User: A lone methionine sits among the helix, strand and loop residues of this site on a DUF6894 domain-containing protein from the Rhizobium/Agrobacterium group. The binder is a nanobody.

Target: MPRYYFHVRDAEGLSVDFEGADFASDERACDEAKQAAKEMLAERILRDELLDGTMFEVFKSAGVLVAKIPLMSVMRFKLSISQRFDGRE

Starting nanobody: EVQLLESGGGLVQPGGSLRLSCAASGFSFRFYSASWVRQAPGKGPEWVSGITGITGNTYYADSVKGRFTISRDNSKNTLYLQMNSLRAEDTAVYYCAKVVISAETGELKEYRGQGTLVTVSS

The two are predicted to dock like this:
Amino acid sequence: MPRYYFHVRDAEGLSVDFEGADFASDERACDEAKQAAKEMLAERILRDELLDGTMFEVFKSAGVLVAKIPLMSVMRFKLSISQRFDGRE
Amino acid sequence: EVQLLESGGGLVQPGGSLRLSCAASGFSFRFYSASWVRQAPGKGPEWVSGITGITGNTYYADSVKGRFTISRDNSKNTLYLQMNSLRAEDTAVYYCAKVVISAETGELKEYRGQGTLVTVSS
Repeated sequence: MPRYYFHVRDAEGLSVDFEGADFASDERACDEAKQAAKEMLAERILRDELLDGTMFEVFKSAGVLVAKIPLMSVMRFKLSISQRFDGRE
Repeated sequence: EVQLLESGGGLVQPGGSLRLSCAASGFSFRFYSASWVRQAPGKGPEWVSGITGITGNTYYADSVKGRFTISRDNSKNTLYLQMNSLRAEDTAVYYCAKVVISAETGELKEYRGQGTLVTVSS
């Protein structure tokens, strides 16, 4: 099974997962990271903490980036008019 | 701010056991990797054990494999080191640490507490 590495990026820097874990696919690895992101988001909401740009970064062998998962990306909400999140500039 | 507080050290005979604790604030062990590092008198620091945040995988220095177990209680935001079959060479000040690659400098940045002394002696 491929090995995946789950790093956490925040304002202080990058907390590195040195050993990783084996998952059957990119999709399975990303599901693990999304679950962790949901847990962190819920924890911050319960503590009335500010939401920031914290992001989970999923890599596979040889430093290949698989996904970036910002905490806000795991929220589910509905807008009446389509609204694009914009990482411009 | 990141704060780490180690406890549980003491004097123990060879072959004995101790459990060290590290209480953290300013970050969560559930999501962020952490480790135990020790420093014996007159020696440099030595990495002992680590646990990854998201996956919870554990790692050990060869000198402690099979004798020490790292764990965490995420509900208490506390990291543990169970030390069994202690030897005289395990005598050191033990620190828990959070290590990141700094966003400002690109260099390793270590947060650690004041440490807790473990003495293994007859």

How do they meet?

Expert: Every structure and binding effect here is a computed prediction, and none is measured. Numbering is sequential along each chain, not by an antibody scheme.

That methionine, target Met40, lies on a helix against the binder's CDR1 loop. CDR2 covers target Phe6 and the loop around Gly20, while CDR3 runs alongside target Glu12 to Val16. Each step tests a swap on the template, meaning the best design so far.

User: What does A103D do in CDR3?

Expert: The modelled interaction stays about the same. Ala103 makes a backbone-to-backbone hydrogen bond with target Glu12, whereas aspartate forms a salt bridge with target Arg9, and binder Val100 gains contact with Glu12. The trade appears even, so the template keeps alanine.

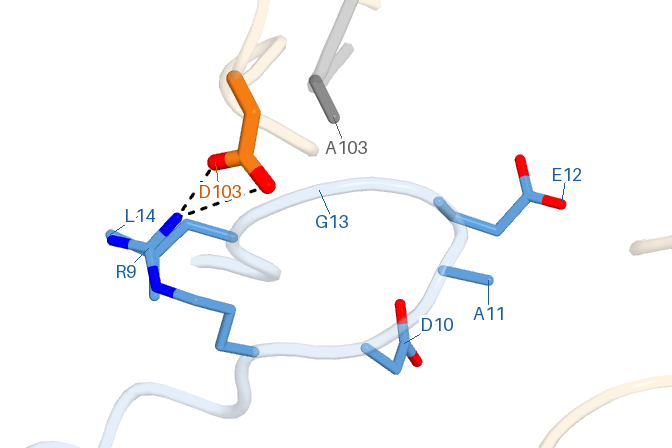
A103D, with the old side chain gray, the new one orange and target residues, including Arg9 and Glu12, blue. Each close-up shows one of several predicted models, with close polar atoms joined by dashes; the description keeps to bonds found in a majority of the models.

User: And F31I, in CDR1?

Expert: The modelled interaction gets weaker. Phe31 rests against target Ala36, Glu39, Met40 and Phe56, while the isoleucine variant cannot be placed reliably. Isoleucine is also hydrophobic, so the ring's size and flat shape probably matter.

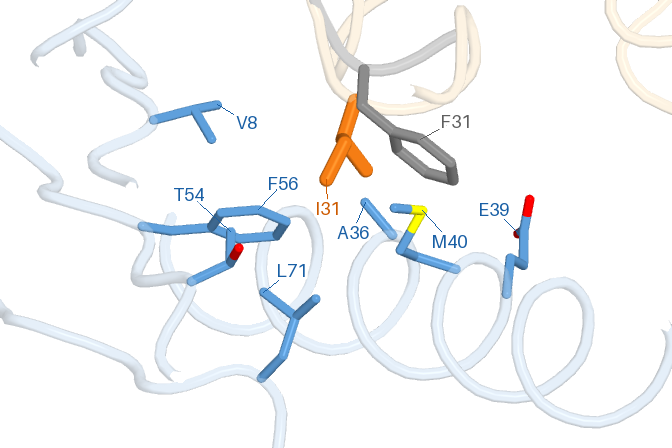
F31I beside target Ala36, Glu39, Met40 and Phe56.

User: What about F31R?

Expert: It makes the modelled interaction much weaker. No dependable arrangement replaces the ring's packing. Arginine could in principle pair with target Glu39, but its charge may be poorly tolerated in this largely nonpolar patch.

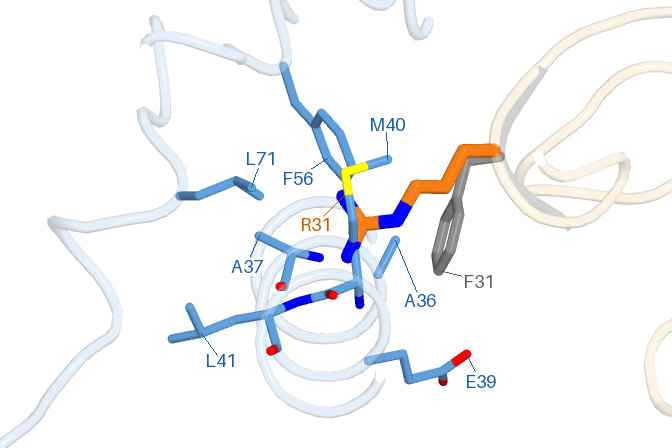
F31R laid onto the template's pose, near target Ala36, Met40 and Phe56.

User: How does F31Q fare?

Expert: Again the modelled interaction is much weaker, and the geometry is uncertain. Glutamine is polar but neutral, suggesting that losing the hydrophobic ring is costly even without an added charge. Phe31 stays.

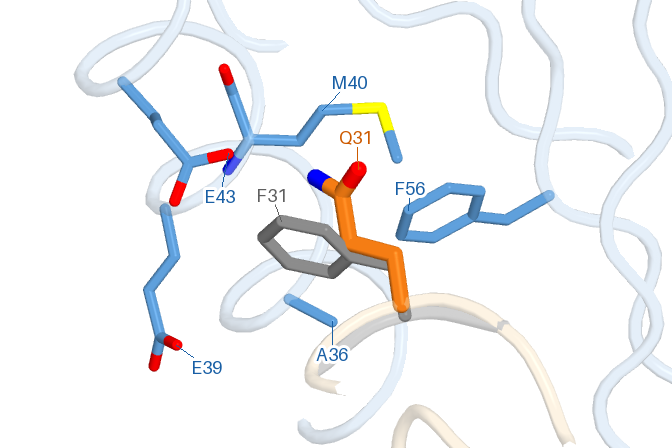
F31Q overlaid on the template's pose, with target Glu39, Met40 and Glu43.

User: What happens with N57Q in CDR2?

Expert: The modelled interaction hardly changes. Asn57 hydrogen-bonds to the backbone of target Gly20, and the longer glutamine finds no lasting contact. That bond seems to contribute little, and the swap is not kept.

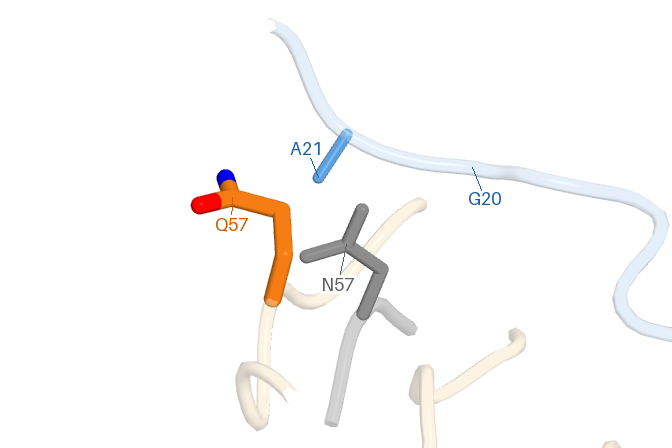
N57Q next to target Gly20 and Ala21.

User: And Y32F in CDR1?

Expert: This weakens the modelled interaction. Both rings lie against target Val8, Ser15 and Met40, but only tyrosine has the hydroxyl that hydrogen-bonds to target Asp10. With the packing preserved, that lost bond is the likely cost.

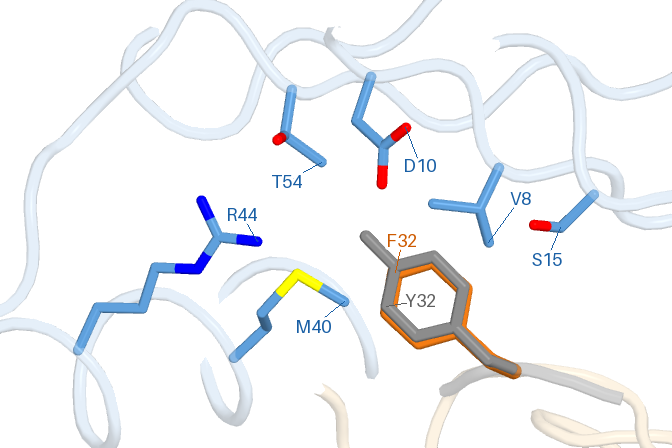
Y32F among target Val8, Asp10, Ser15 and Met40.

User: What comes of V100L in CDR3?

Expert: The modelled interaction gets stronger. Valine touches target Ser15, whereas leucine lies against target Glu12. Its extra carbon may let it fit that loop better, since even glutamate offers a nonpolar stretch behind its charged tip. Leu100 joins the template.

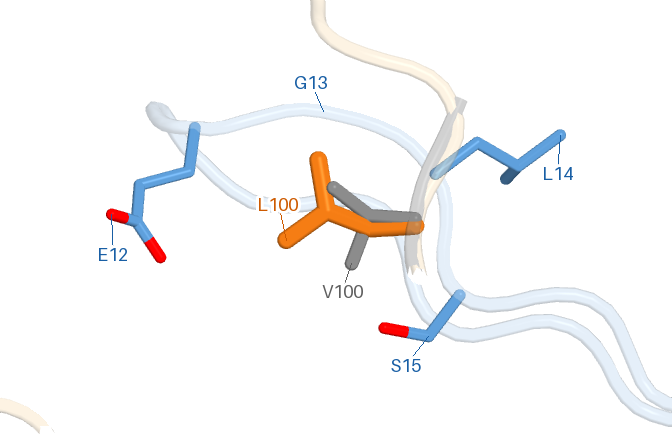
V100L alongside target Glu12 through Ser15.

User: How does A103D behave with Leu100 present?

Expert: It leaves the modelled interaction essentially level. Aspartate again exchanges the backbone bond to target Glu12 for a salt bridge with Arg9, and binder Ser28 gains a hydrogen bond to target Glu43. These bring no evident net benefit, so Ala103 remains.

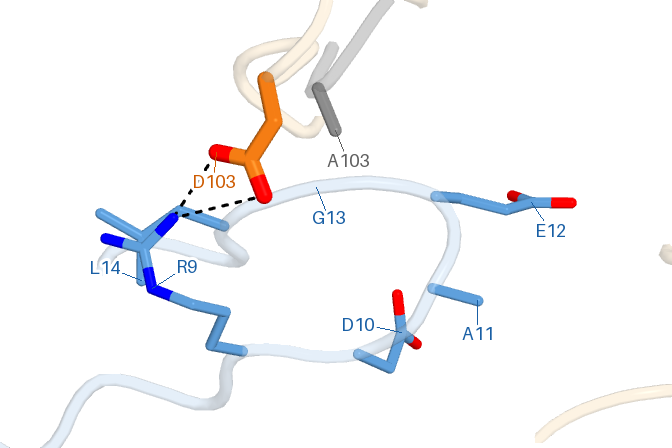
A103D with target Arg9 through Leu14.

User: What does N57T do?

Expert: It strengthens the modelled interaction. Asparagine's hydrogen bond to target Gly20 goes, and threonine only grazes Glu19, Gly20 and Ala21. The contacts do not explain the gain, though a branched side chain might steady CDR2. The template now carries N57T/V100L.

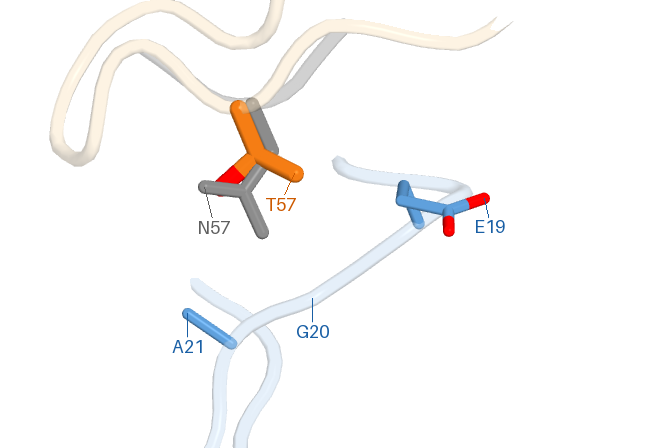
N57T beside target Glu19, Gly20 and Ala21.

User: And F31R on this template?

Expert: The modelled interaction becomes far weaker. Phe31 here contacts target Ala36, Glu39, Met40 and Glu43, and the arginine variant again has no reliable placement. The swaps elsewhere apparently do not lessen the need for the ring.

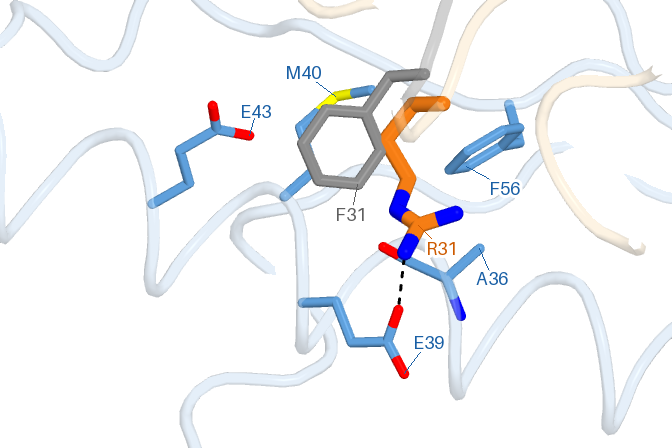
F31R near target Ala36, Glu39, Met40 and Glu43.

User: What about Y32R?

Expert: A much weaker modelled interaction results. Tyrosine combines packing against target Val8, Ser15 and Met40 with its bond to Asp10, while arginine's position is unresolved. A positive charge might seem to suit that aspartate, but probably cannot replace a rigid ring holding a hydroxyl in place.

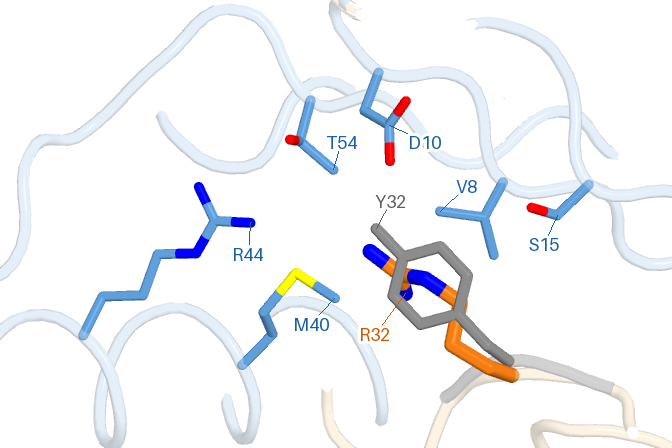
Y32R laid onto the template's pose, near target Val8, Asp10 and Met40.

User: How does L100K turn out?

Expert: The modelled interaction gets much weaker. In place of leucine's packing against target Glu12, lysine forms salt bridges with Asp10 and Glu12 and touches Gly13, Leu14 and Ser15. Binder Phe31 and Ser33 also gain contacts.

However, binder Tyr32 loses its bond to target Asp10, and binder Thr52 and Thr55 lose contact with target Asp17 and Phe6, respectively. Lysine may compete for Asp10 and shift the interface, costing more than its salt bridges return.

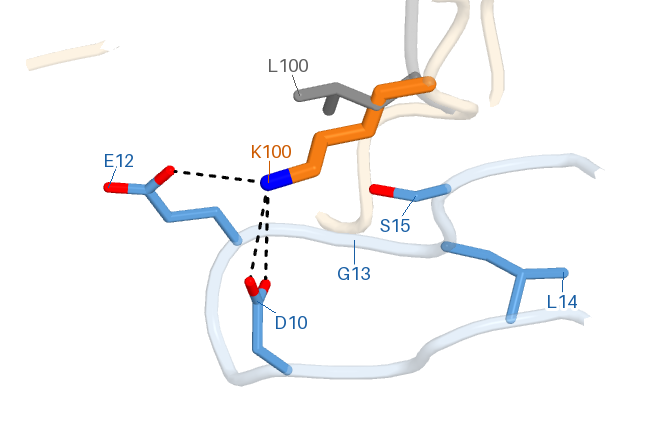
L100K with target Asp10, Glu12 and Ser15.

User: And T55Y in CDR2?

Expert: That sharply weakens the modelled interaction. Thr55 nestles against target Phe6, Ala21 and Phe23. Tyrosine keeps those partners and adds packing and a hydrogen bond with target Glu32. CDR1 gains contacts too, but the template's salt bridge from binder Lys109 to target Glu12 disappears. The bulky ring may alter how the whole nanobody sits.

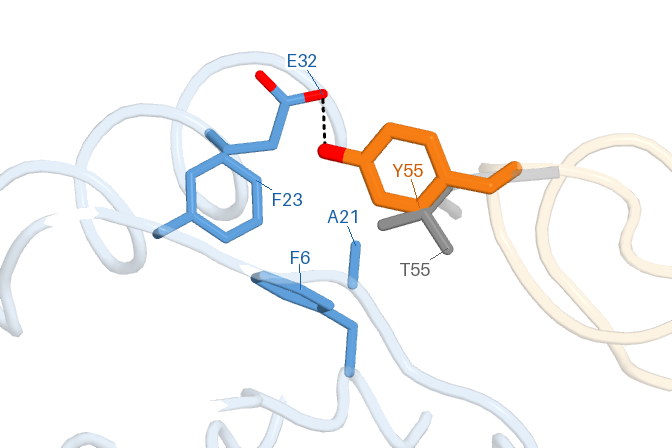
T55Y among target Phe6, Ala21, Phe23 and Glu32.

User: What follows from S33L in CDR1?

Expert: The modelled interaction is weaker. Serine just brushes target Val16 and Asp17, while leucine reaches Phe18 and makes a backbone hydrogen bond to Ser15. Binder Ser28 and Thr57 gain hydrogen bonds as well, so the contacts leave the decline unexplained. Ser33 stays.

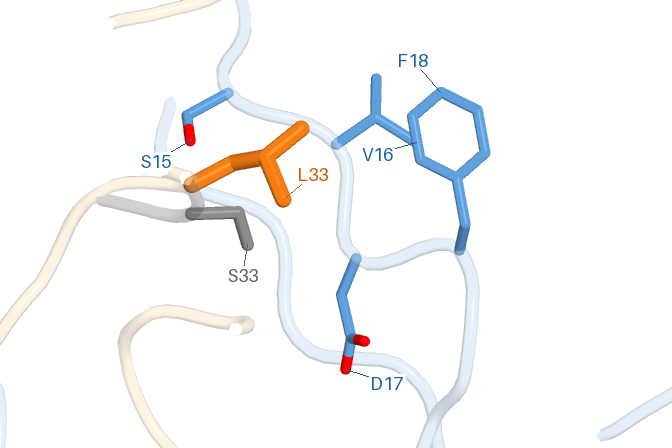
S33L alongside target Ser15 through Phe18.

User: What about R30H, in the same loop?

Expert: The modelled interaction weakens greatly. Arg30 forms a salt bridge with target Glu39, and the histidine variant yields no trustworthy pose. Being shorter and mostly uncharged at neutral pH, histidine probably cannot maintain that pairing.

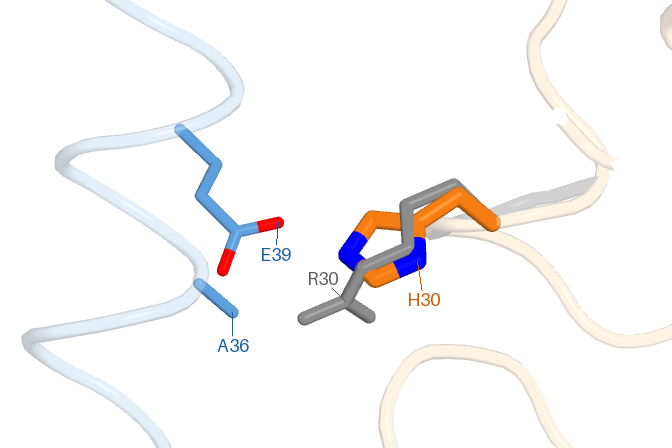
R30H overlaid on the template's pose, beside target Ala36 and Glu39.

User: How does T55F do?

Expert: It leaves the modelled interaction much weaker. Phenylalanine retains threonine's partners and adds target Gly20, and binder Ser28 and Ser33 gain hydrogen bonds. Yet binder Phe31, Tyr32 and Thr52 lose their packing against target Glu43, Met40 and Asp17, respectively. Both aromatic swaps here fare badly, which points to bulk more than to tyrosine's hydroxyl.

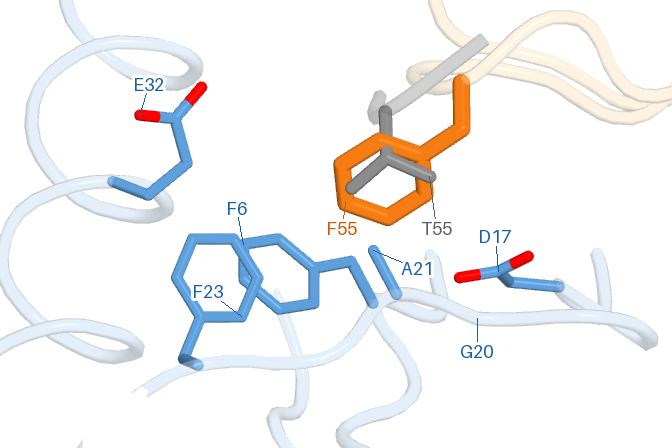
T55F near target Phe6, Gly20, Ala21 and Phe23.

User: And V99Q in CDR3?

Expert: The modelled interaction grows stronger. Valine and glutamine both merely skim target Ser15, so direct contacts offer no explanation. An effect on the shape of CDR3 is possible. Gln99 is carried into the template.

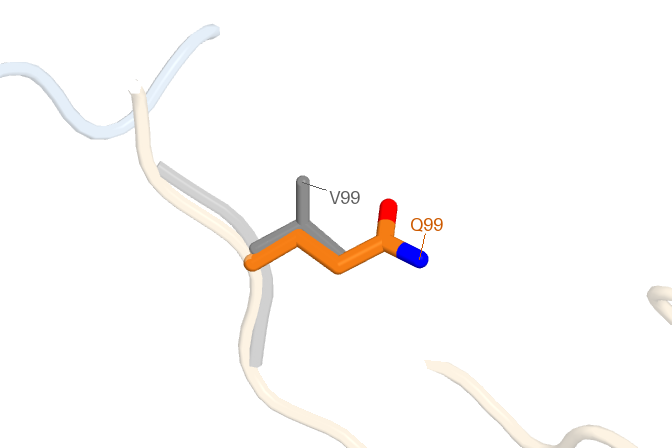
V99Q, with no target residue close enough to be drawn.

User: What does T57S change?

Expert: The modelled interaction holds about steady. Where threonine lightly touches the target loop, serine packs against Glu19 and hydrogen-bonds to the Gly20 backbone, while binder Phe31 loses contact with target Glu43. Once more, the Gly20 bond brings no apparent advantage, and Thr57 stays.

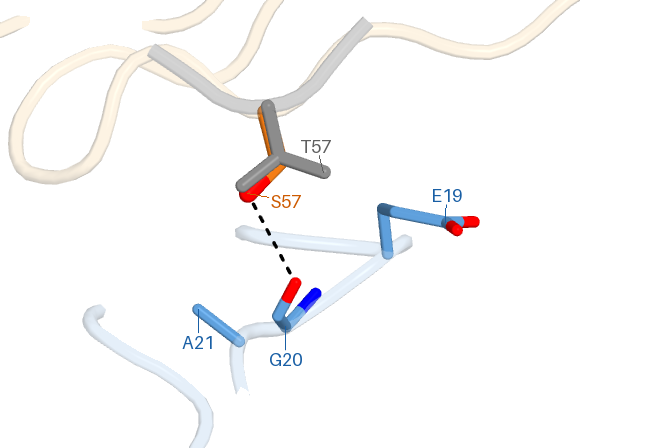
T57S beside target Glu19, Gly20 and Ala21.

User: Which design is best overall?

Expert: It is N57T/V99Q/V100L, whose modelled interaction is much stronger than the starting nanobody's, with a confidently predicted interface.

Final nanobody: EVQLLESGGGLVQPGGSLRLSCAASGFSFRFYSASWVRQAPGKGPEWVSGITGITGTTYYADSVKGRFTISRDNSKNTLYLQMNSLRAEDTAVYYCAKQLISAETGELKEYRGQGTLVTVSS

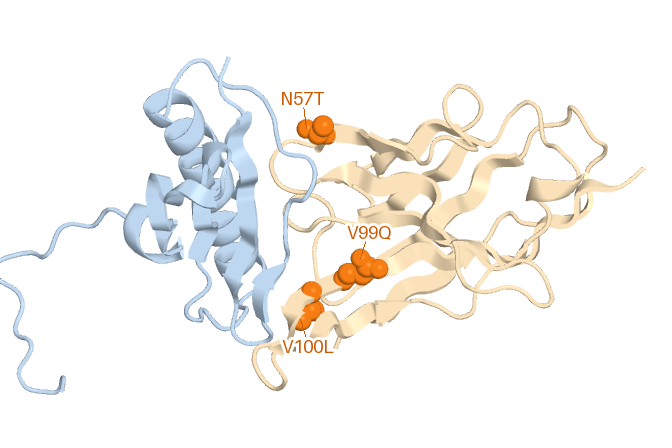
The whole complex, with the target pale blue, the binder pale orange and the N57T/V99Q/V100L side chains as orange spheres.

User: What does this target want from a binder?

Expert: The predictions favor an interface anchored by CDR1. Binder Arg30 supplies a long, positive side chain for target Glu39, and binder Phe31 a hydrophobic ring for target Ala36 and Met40. Binder Tyr32 offers both a ring for packing and a hydroxyl for target Asp10.

In CDR2, they favor compact side chains: threonine at 55, against target Phe6, Ala21 and Phe23, and threonine or serine at 57. In CDR3, they favor glutamine at 99 and leucine at 100, the latter against target Glu12. Binder Ile54 adds hydrophobic packing and Ile101 pairs with the backbone of target Leu14, though no swap tests either. Binder position 103 accepts alanine or aspartate.

The predictions argue against replacing binder residues 30 to 32, or placing leucine at 33, an aromatic ring at 55 or lysine at 100. Although the site is acidic, none of the added positive charges improves predicted binding, and new contacts can come at the expense of existing ones.